The target is a DUF2147 domain-containing protein from Stappiaceae, possibly a single domain of it: MVPFSFFGSAFPACRLYSRAGLFALLLAGAGGEALAAPDINGKWQTPAGAVIQIDKCGKVPCGKIVRFPAPKGYSMENTPDINNKDASKRKRKVLGLTVLWRLAPEKDGWKGRVYDPRRGFSANATVRRKNASALEVQGCVRVVFNVCEKETWRRVD

The starting design is a 67-residue minibinder: NMSLAELLEMEAILDFAMEKVEKKMKKSGGGSDSAILKAMYNELIELKKAVIKLIKKAEKKAADSND

Modelled complex:
Amino acid sequence: MVPFSFFGSAFPACRLYSRAGLFALLLAGAGGEALAAPDINGKWQTPAGAVIQIDKCGKVPCGKIVRFPAPKGYSMENTPDINNKDASKRKRKVLGLTVLWRLAPEKDGWKGRVYDPRRGFSANATVRRKNASALEVQGCVRVVFNVCEKETWRRVD
Amino acid sequence: NMSLAELLEMEAILDFAMEKVEKKMKKSGGGSDSAILKAMYNELIELKKAVIKLIKKAEKKAADSND
């Protein structure tokens, strides 16, 4: 019903997988130096009104829900992860839930996993810093082909 | 072998993908993009049918294990 939240344009740069399975290894070595990933720490509000705190979780960042509009009949403090497809996880609280994890640096961002408690499934995440006050967060699922949704998270701290 | 939780997650993912493809078909209004989008949608339908069969099998297996 309410989407991951998105902006209208349907198919961003997320690729539909049509791979001719060709590899071009000749471009393997432009640089040996690891690219510095942007700093994405902070508190960021999603279009749906959730606030995600991204902070160091060991050597890499992770994102946890620290605020969200509670659904009718619940408080923020007692809202369960009721839409999770694993019944054993449905009693856990949405507040404090890790929703961005396994982030690894990329050339201009971070790649990892994102969980959407409203839909009850996880997707492949790409996180990029747009500017000082905004992140671009893209979630993609792959079945036969990739299907992606992109949204902007706004700094609130 | 996928667990029941994994199969239910796949069903939800397929529903999300079908929703996004259907929305794109409404925006495209025809042409070659429409034919590609229709083929993608039909493939998702067939995958969902297969996943539903597997869900039913997994649910039956769980019920039988409790007996």
């Amino acid at each position: 019903m309410v989407p991951f939240s998105f902006f209208g344009s349907a198919f961003p740069a997320c690729r539909l997988y049509s791979r001719a399975g060709l590899f071009a290894l000749l471009l393997a070595g432009a640089g040996g130096e690891a690219l510095a990933a942007p700093d994405i720490n902070g508190k960021w509000q999603t279009p749906a009104g959730a606030v995600i705190q991204i902070d160091k979780c060991g050597k890499v960042p992770c994102g946890k829900i620290v605020r969200f509009p509670a659904p009718k009949g619940y408080s923020m403090e007692n809202t369960p992860d009721i839409n999770n497809k694993d019944a054993s996880k449905r009693k856990r609280k949405v507040l404090g839930l890790t929703v961005l994890w396994r982030l690894a640096p990329e050339k201009d961002g971070w790649k990892g996993r994102v969980y959407d408690p409203r839909r009850g499934f996880s997707a492949n995440a790409t996180v990029r810093r747009k500017n000082a006050s905004a992140l671009e967060v893209q979630g993609c699922v792959r079945v036969v082909f990739n299907v992606c949704e992109k949204e902007t998270w706004r700094r609130v701290d | 072998n996928m667990s029941l939780a994994e199969l239910l997650e796949m069903e939800a993912i397929l529903d999300f993908a079908m929703e996004k493809v259907e929305k794109k078909m409404k925006k495209s209004g025809g042409g070659s993009d429409s034919a590609i989008l229709k083929a993608m949608y039909n493939e998702l339908i067939e995958l969902k049918k297969a996943v539903i069969k597997l869900i039913k099998k997994a649910e039956k297996k769980a019920a039988d294990s409790n007996d």

The target's site combines hydrophobic strand residues (Phe121, Val141, Val147) with a hydrophobic loop (Val143, Val144, Phe145) and the charged Lys85, Asp86, Arg119 and Glu149. The binder's first helix lies across the strands, while its second meets the loop. Every structure and outcome here reflects how a predictive model sees the interface, with nothing measured in a lab. Each design is made from the running best, initially the starting sequence, and compared with it.

What happens when the binder's first helix takes F16V and V21E? The design underperforms badly in silico. Binder Phe16 originally rests against target Arg119, Phe121, Val141 and Val147, and binder Val21 grazes target Phe145. After the edits, the binder cannot be placed reliably. Losing a broad ring could be responsible, as could putting a charge beside the hydrophobic loop.

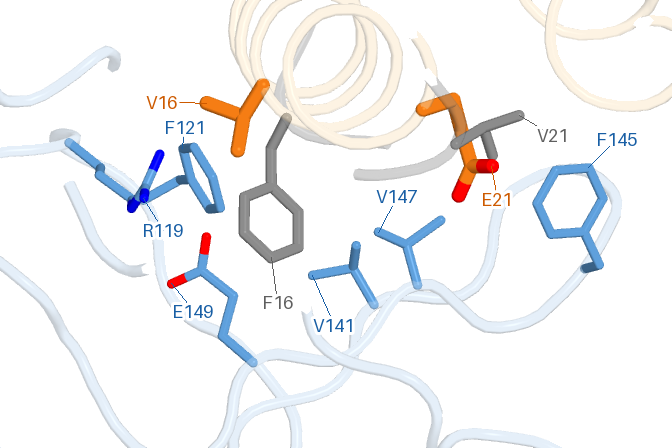
F16V and V21E are shown with old side chains in gray, new ones in orange and target residues, including Phe121, Phe145 and Val147, in blue. Here and below, any dashes link polar atoms that lie close in one sampled model; the description keeps to bonds found in a majority of the models.

Does K23R, farther along that helix, matter? It is predicted to be tolerated, with no real gain, so the starting design stays. Neither lysine nor arginine keeps a lasting contact with the target here, and the positive charge is preserved.

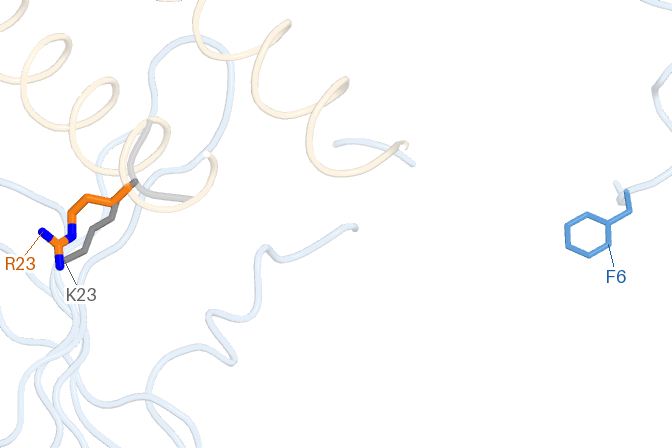
K23R is shown with target Phe6.

Can the binder accommodate F16M? This edit is computed to be highly unfavorable. The ring's contacts with the target strands give way to an uncertain placement of the whole binder. Methionine is hydrophobic but flexible and lacks a flat face, which suggests that greasiness alone is insufficient here.

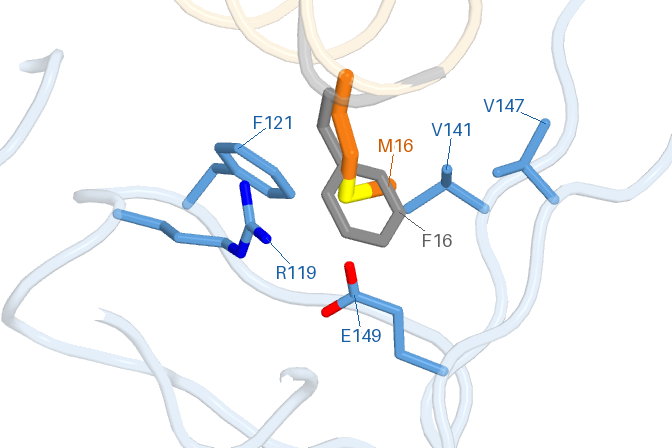
F16M is shown among target Arg119, Phe121, Val141 and Val147.

What about F16R? It is predicted to be severely damaging, and Phe16 stays. Again no dependable arrangement emerges. Arginine could in principle pair with target Glu149, but it would probably also bring a charge onto hydrophobic surface, close to the positive target Arg119.

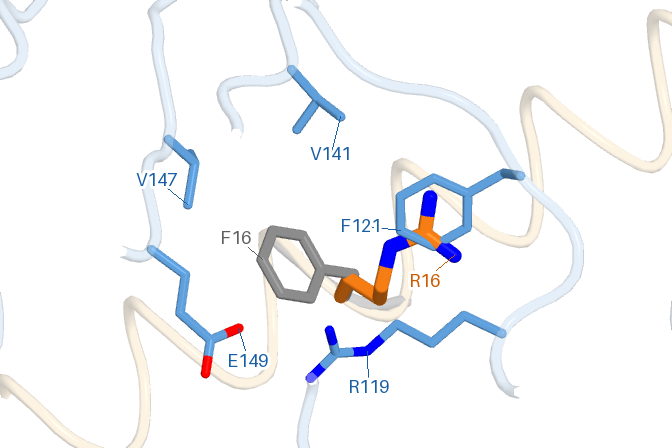
F16R is laid onto the earlier design's pose, beside target Arg119, Phe121 and Glu149.

How do M40Q and E43V, both in the second helix, fare? Together they outperform the running best in silico and are carried forward. Binder Gln40 leans on target Phe145 as methionine did, while binder Val43 only brushes target Val144, which glutamate contacted more fully. On the first helix, binder Glu19 gains a salt bridge to target Arg119. That bridge may help, as may removing a charge beside the hydrophobic loop, but neither edit can be credited alone.

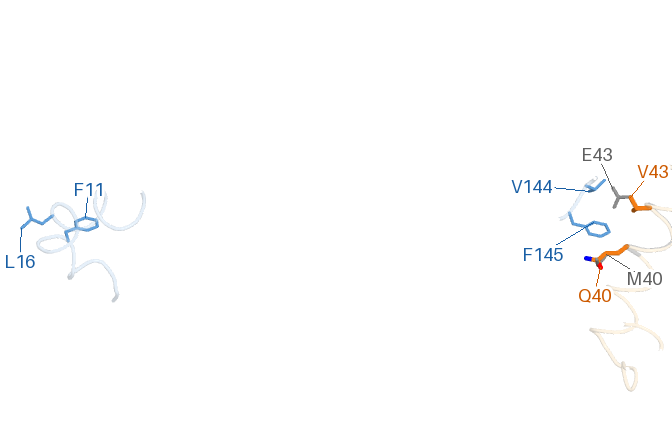
M40Q and E43V are shown with target residues including Val144 and Phe145.

What follows from adding aromatic rings through E19F and Q40F? The pair is computed to be strongly unfavorable and is dropped. Binder Glu19 had paired with target Arg119, and binder Gln40 had met target Phe145; now the binder has no trustworthy position. Phenylalanine cannot form the salt bridge, a plausible cause, though the ring at position 40 may contribute.

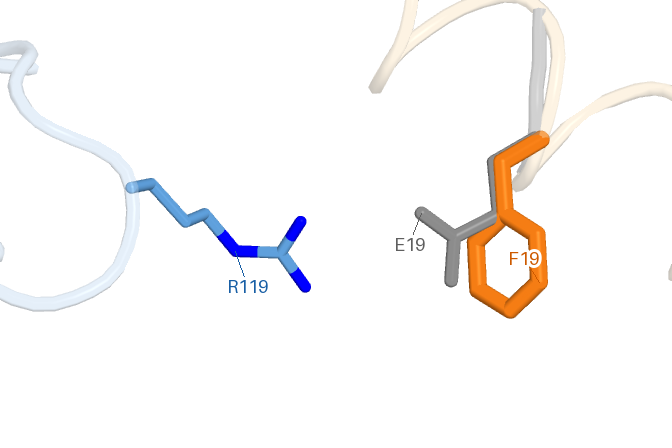
E19F is laid onto the earlier design's pose, next to target Arg119.

Suppose the second helix takes L44F and L47V: what changes? The design performs about level with the running best in silico and is not kept. Binder Leu44 contacts target Val143 and Phe145, whereas the new ring contacts Phe145 and Val147. Binder position 47 skims the loop either way. Elsewhere, binder Val43 gains target Phe145, binder Val21 loses it, and binder Phe16 loses target Val147. Hydrophobic contact seems merely to be redistributed.

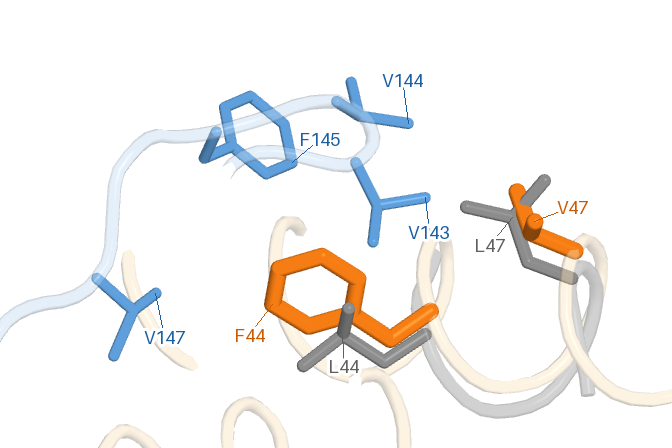
L44F and L47V are shown with target Val143, Val144, Phe145 and Val147.

How does the interface respond to I13Y and Q40Y? These edits are predicted to be tolerated, leaving the running best in place. Binder Tyr13 keeps isoleucine's contacts with target Phe121 and Val141 and hydrogen-bonds to the backbone of target Ser122. Binder Tyr40 meets target Phe145 and Val147 and bonds to the backbone of target Val143. However, binder Glu9 loses its own bond to Ser122, and both it and binder Leu8 leave target Lys85. The gains and losses may cancel.

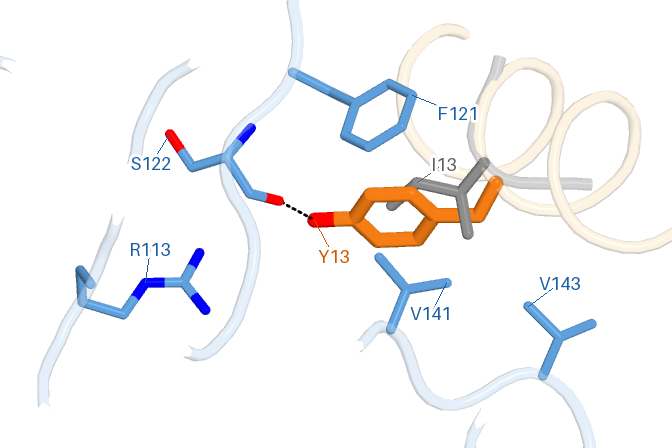
I13Y is shown with target residues including Phe121, Ser122 and Val141.

What do M10R and F16W do to the first helix? They are predicted to be advantageous, and this design becomes the running best. Binder Trp16 retains the phenylalanine's contacts, which by now include target Glu149, and extends to target Cys148. Binder Arg10 lightly touches target Arg142 and Val143, where methionine had no stable partner. A larger aromatic face covering more of the strands is an appealing explanation, although the edits are not tested separately.

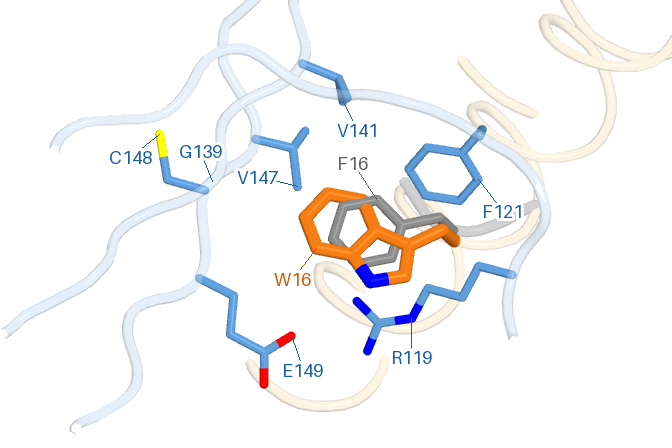
F16W is shown among target Arg119, Phe121, Val141, Val147, Cys148 and Glu149.

Where does W16K, paired with V43I, lead? The design underperforms by a wide margin in silico and is discarded. Binder Trp16 had covered the strands and binder Val43 had met target Phe145, but no credible complex is now obtained. Lysine is the likelier culprit, since every other nonaromatic residue tried at position 16 accompanies the same collapse.

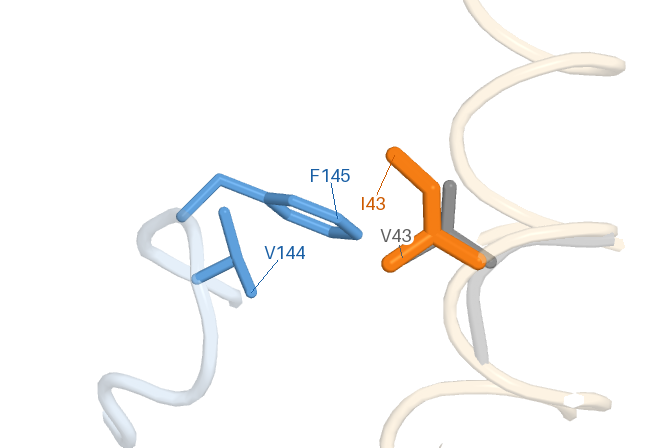
V43I is shown with target Val144 and Phe145.



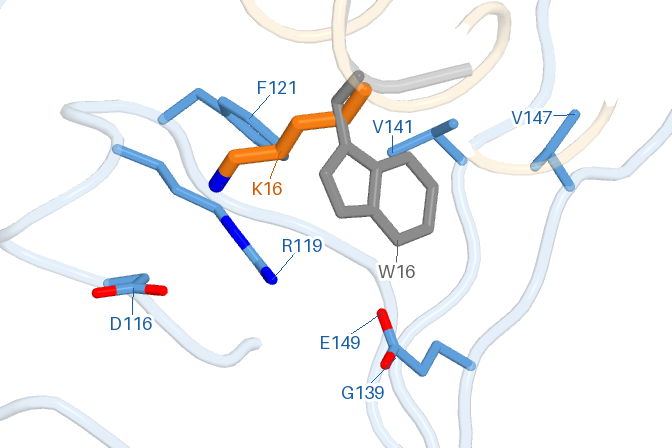
W16K is laid onto the earlier design's pose, among target Arg119, Phe121, Val141 and Val147.

What is the effect of shortening first-helix side chains with E9N and I13V? The combination is computed to be unfavorable, so the running best stands. Binder Asn9 still reaches target Lys85 but lacks glutamate's contact with target Phe121 and its hydrogen bond to the Ser122 backbone. Binder Val13 keeps the same partners as isoleucine, target Phe121 and Val141. Reduced reach at position 9 may explain the decline, though a smaller residue at 13 could also fit less snugly.

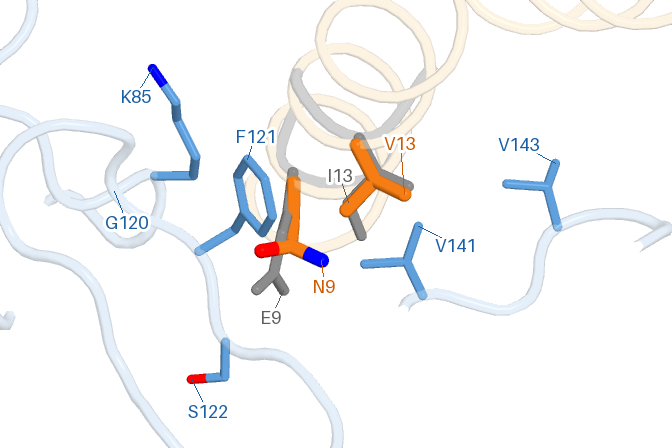
E9N and I13V are shown with the old binder laid onto the new pose, near target Lys85, Phe121, Ser122 and Val141.

How does K20V compare? It outperforms the running best in silico and is adopted. Binder Lys20 formed a salt bridge with target Glu149 but also sat near the like charge of target Arg119. Valine keeps contact with target Val147 and Glu149, while binder Lys23 takes over the bridge. The edit probably relieves repulsion without sacrificing the charge pair.

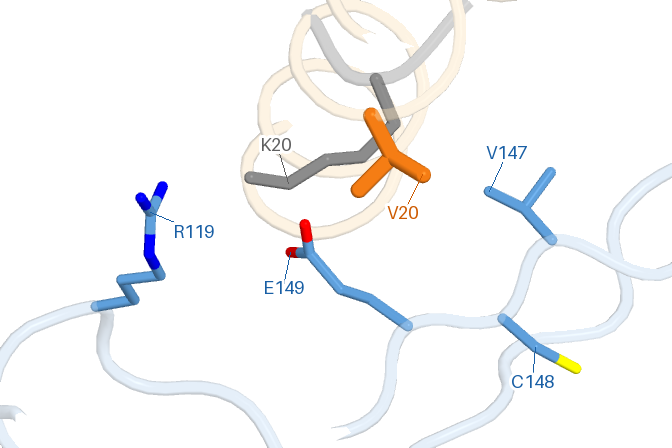
K20V is shown with target Arg119, Val147, Cys148 and Glu149.

What if bulk shifts between the helices, through V20Y and L44V? This is predicted to be damaging, and neither edit is retained. Binder Tyr20 contacts target Phe145 and Val147, no longer Glu149, while binder Val44 still meets Phe145. Binder Trp16 gains a hydrogen bond to target Glu149 but loses target Cys148, binder Ala17 leaves target Val147, and binder Glu9 loses its bond to target Ser122. Tyrosine may nudge the first helix out of position, although the smaller residue at 44 could share the blame.

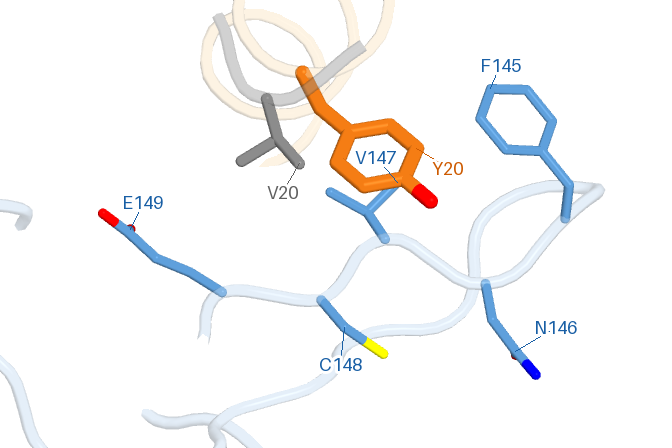
V20Y is shown with target residues including Phe145, Val147 and Glu149.

Does reversing a first-helix charge with K27E have an effect? It is computed to be neutral and is not carried forward. Neither side chain engages the target consistently, so this charge probably matters little to the interface.

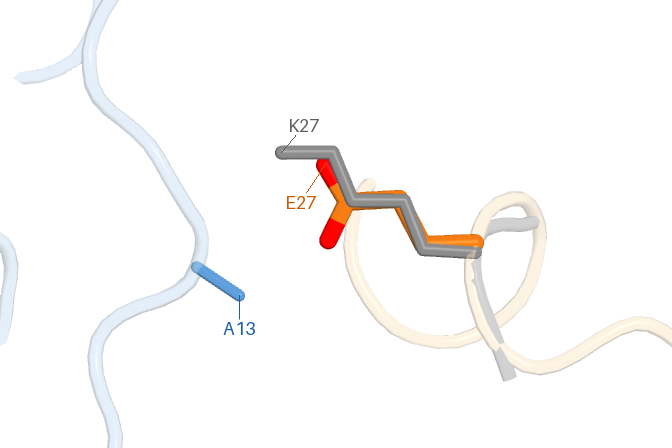
K27E is shown with target Ala13, the old binder laid onto the new pose.

And if K27E comes with S3T? The pair is predicted to be tolerated, and the running best is unchanged. Binder position 3 lies in a loop near the start of the chain and, like position 27, has no persistent target partner before or after.

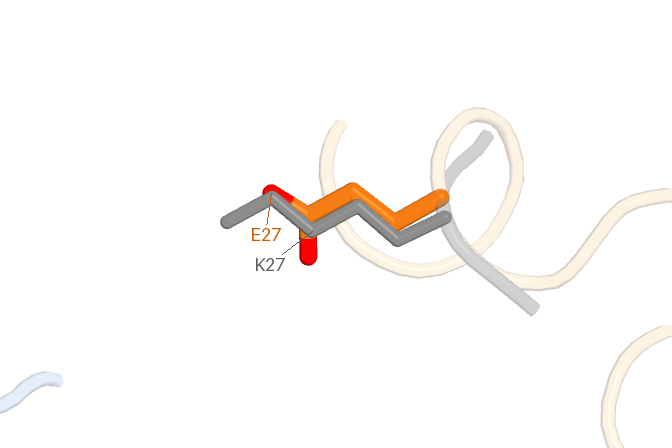
K27E is shown with no target residue close enough to be drawn.

The best design overall carries M10R, F16W, K20V, M40Q and E43V. It far outperforms the start in silico, and its interface is predicted with confidence.

Its sequence is: NMSLAELLEREAILDWAMEVVEKKMKKSGGGSDSAILKAQYNVLIELKKAVIKLIKKAEKKAADSND

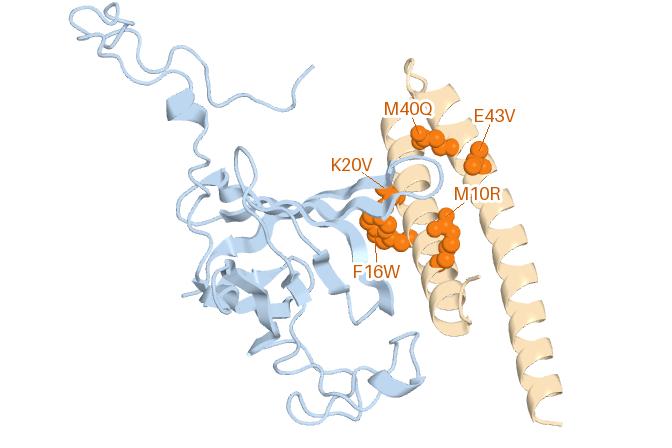
The final complex is shown with the target in pale blue, the binder in pale orange and side chains that differ from the start as orange spheres.

What, then, does this target want from a binder? Above all, the predictions favor a broad aromatic side chain at binder position 16, lying over target Phe121, Val141 and Val147. The best design uses tryptophan, while designs with valine, methionine, arginine or lysine there fare far worse. Around it, binder Ile13, Leu14 and Ala17 supply hydrophobic contact, and position 20 appears to suit a compact, uncharged residue such as valine.

At the edges, the predictions favor binder Glu19 opposite target Arg119, binder Lys23 opposite target Glu149, and a hydrogen bond to the target Ser122 backbone, supplied here by binder Glu9. On the second helix, binder Gln40, Val43, Leu44 and Leu47 offer uncharged surface to target Val144 and Phe145, with some latitude in size. The computed outcomes argue most clearly against removing the ring at 16 or placing a positive charge beside target Arg119. Less certainly, because those edits come in pairs, they also discourage losing the acid at 19, shortening position 9 or crowding position 20.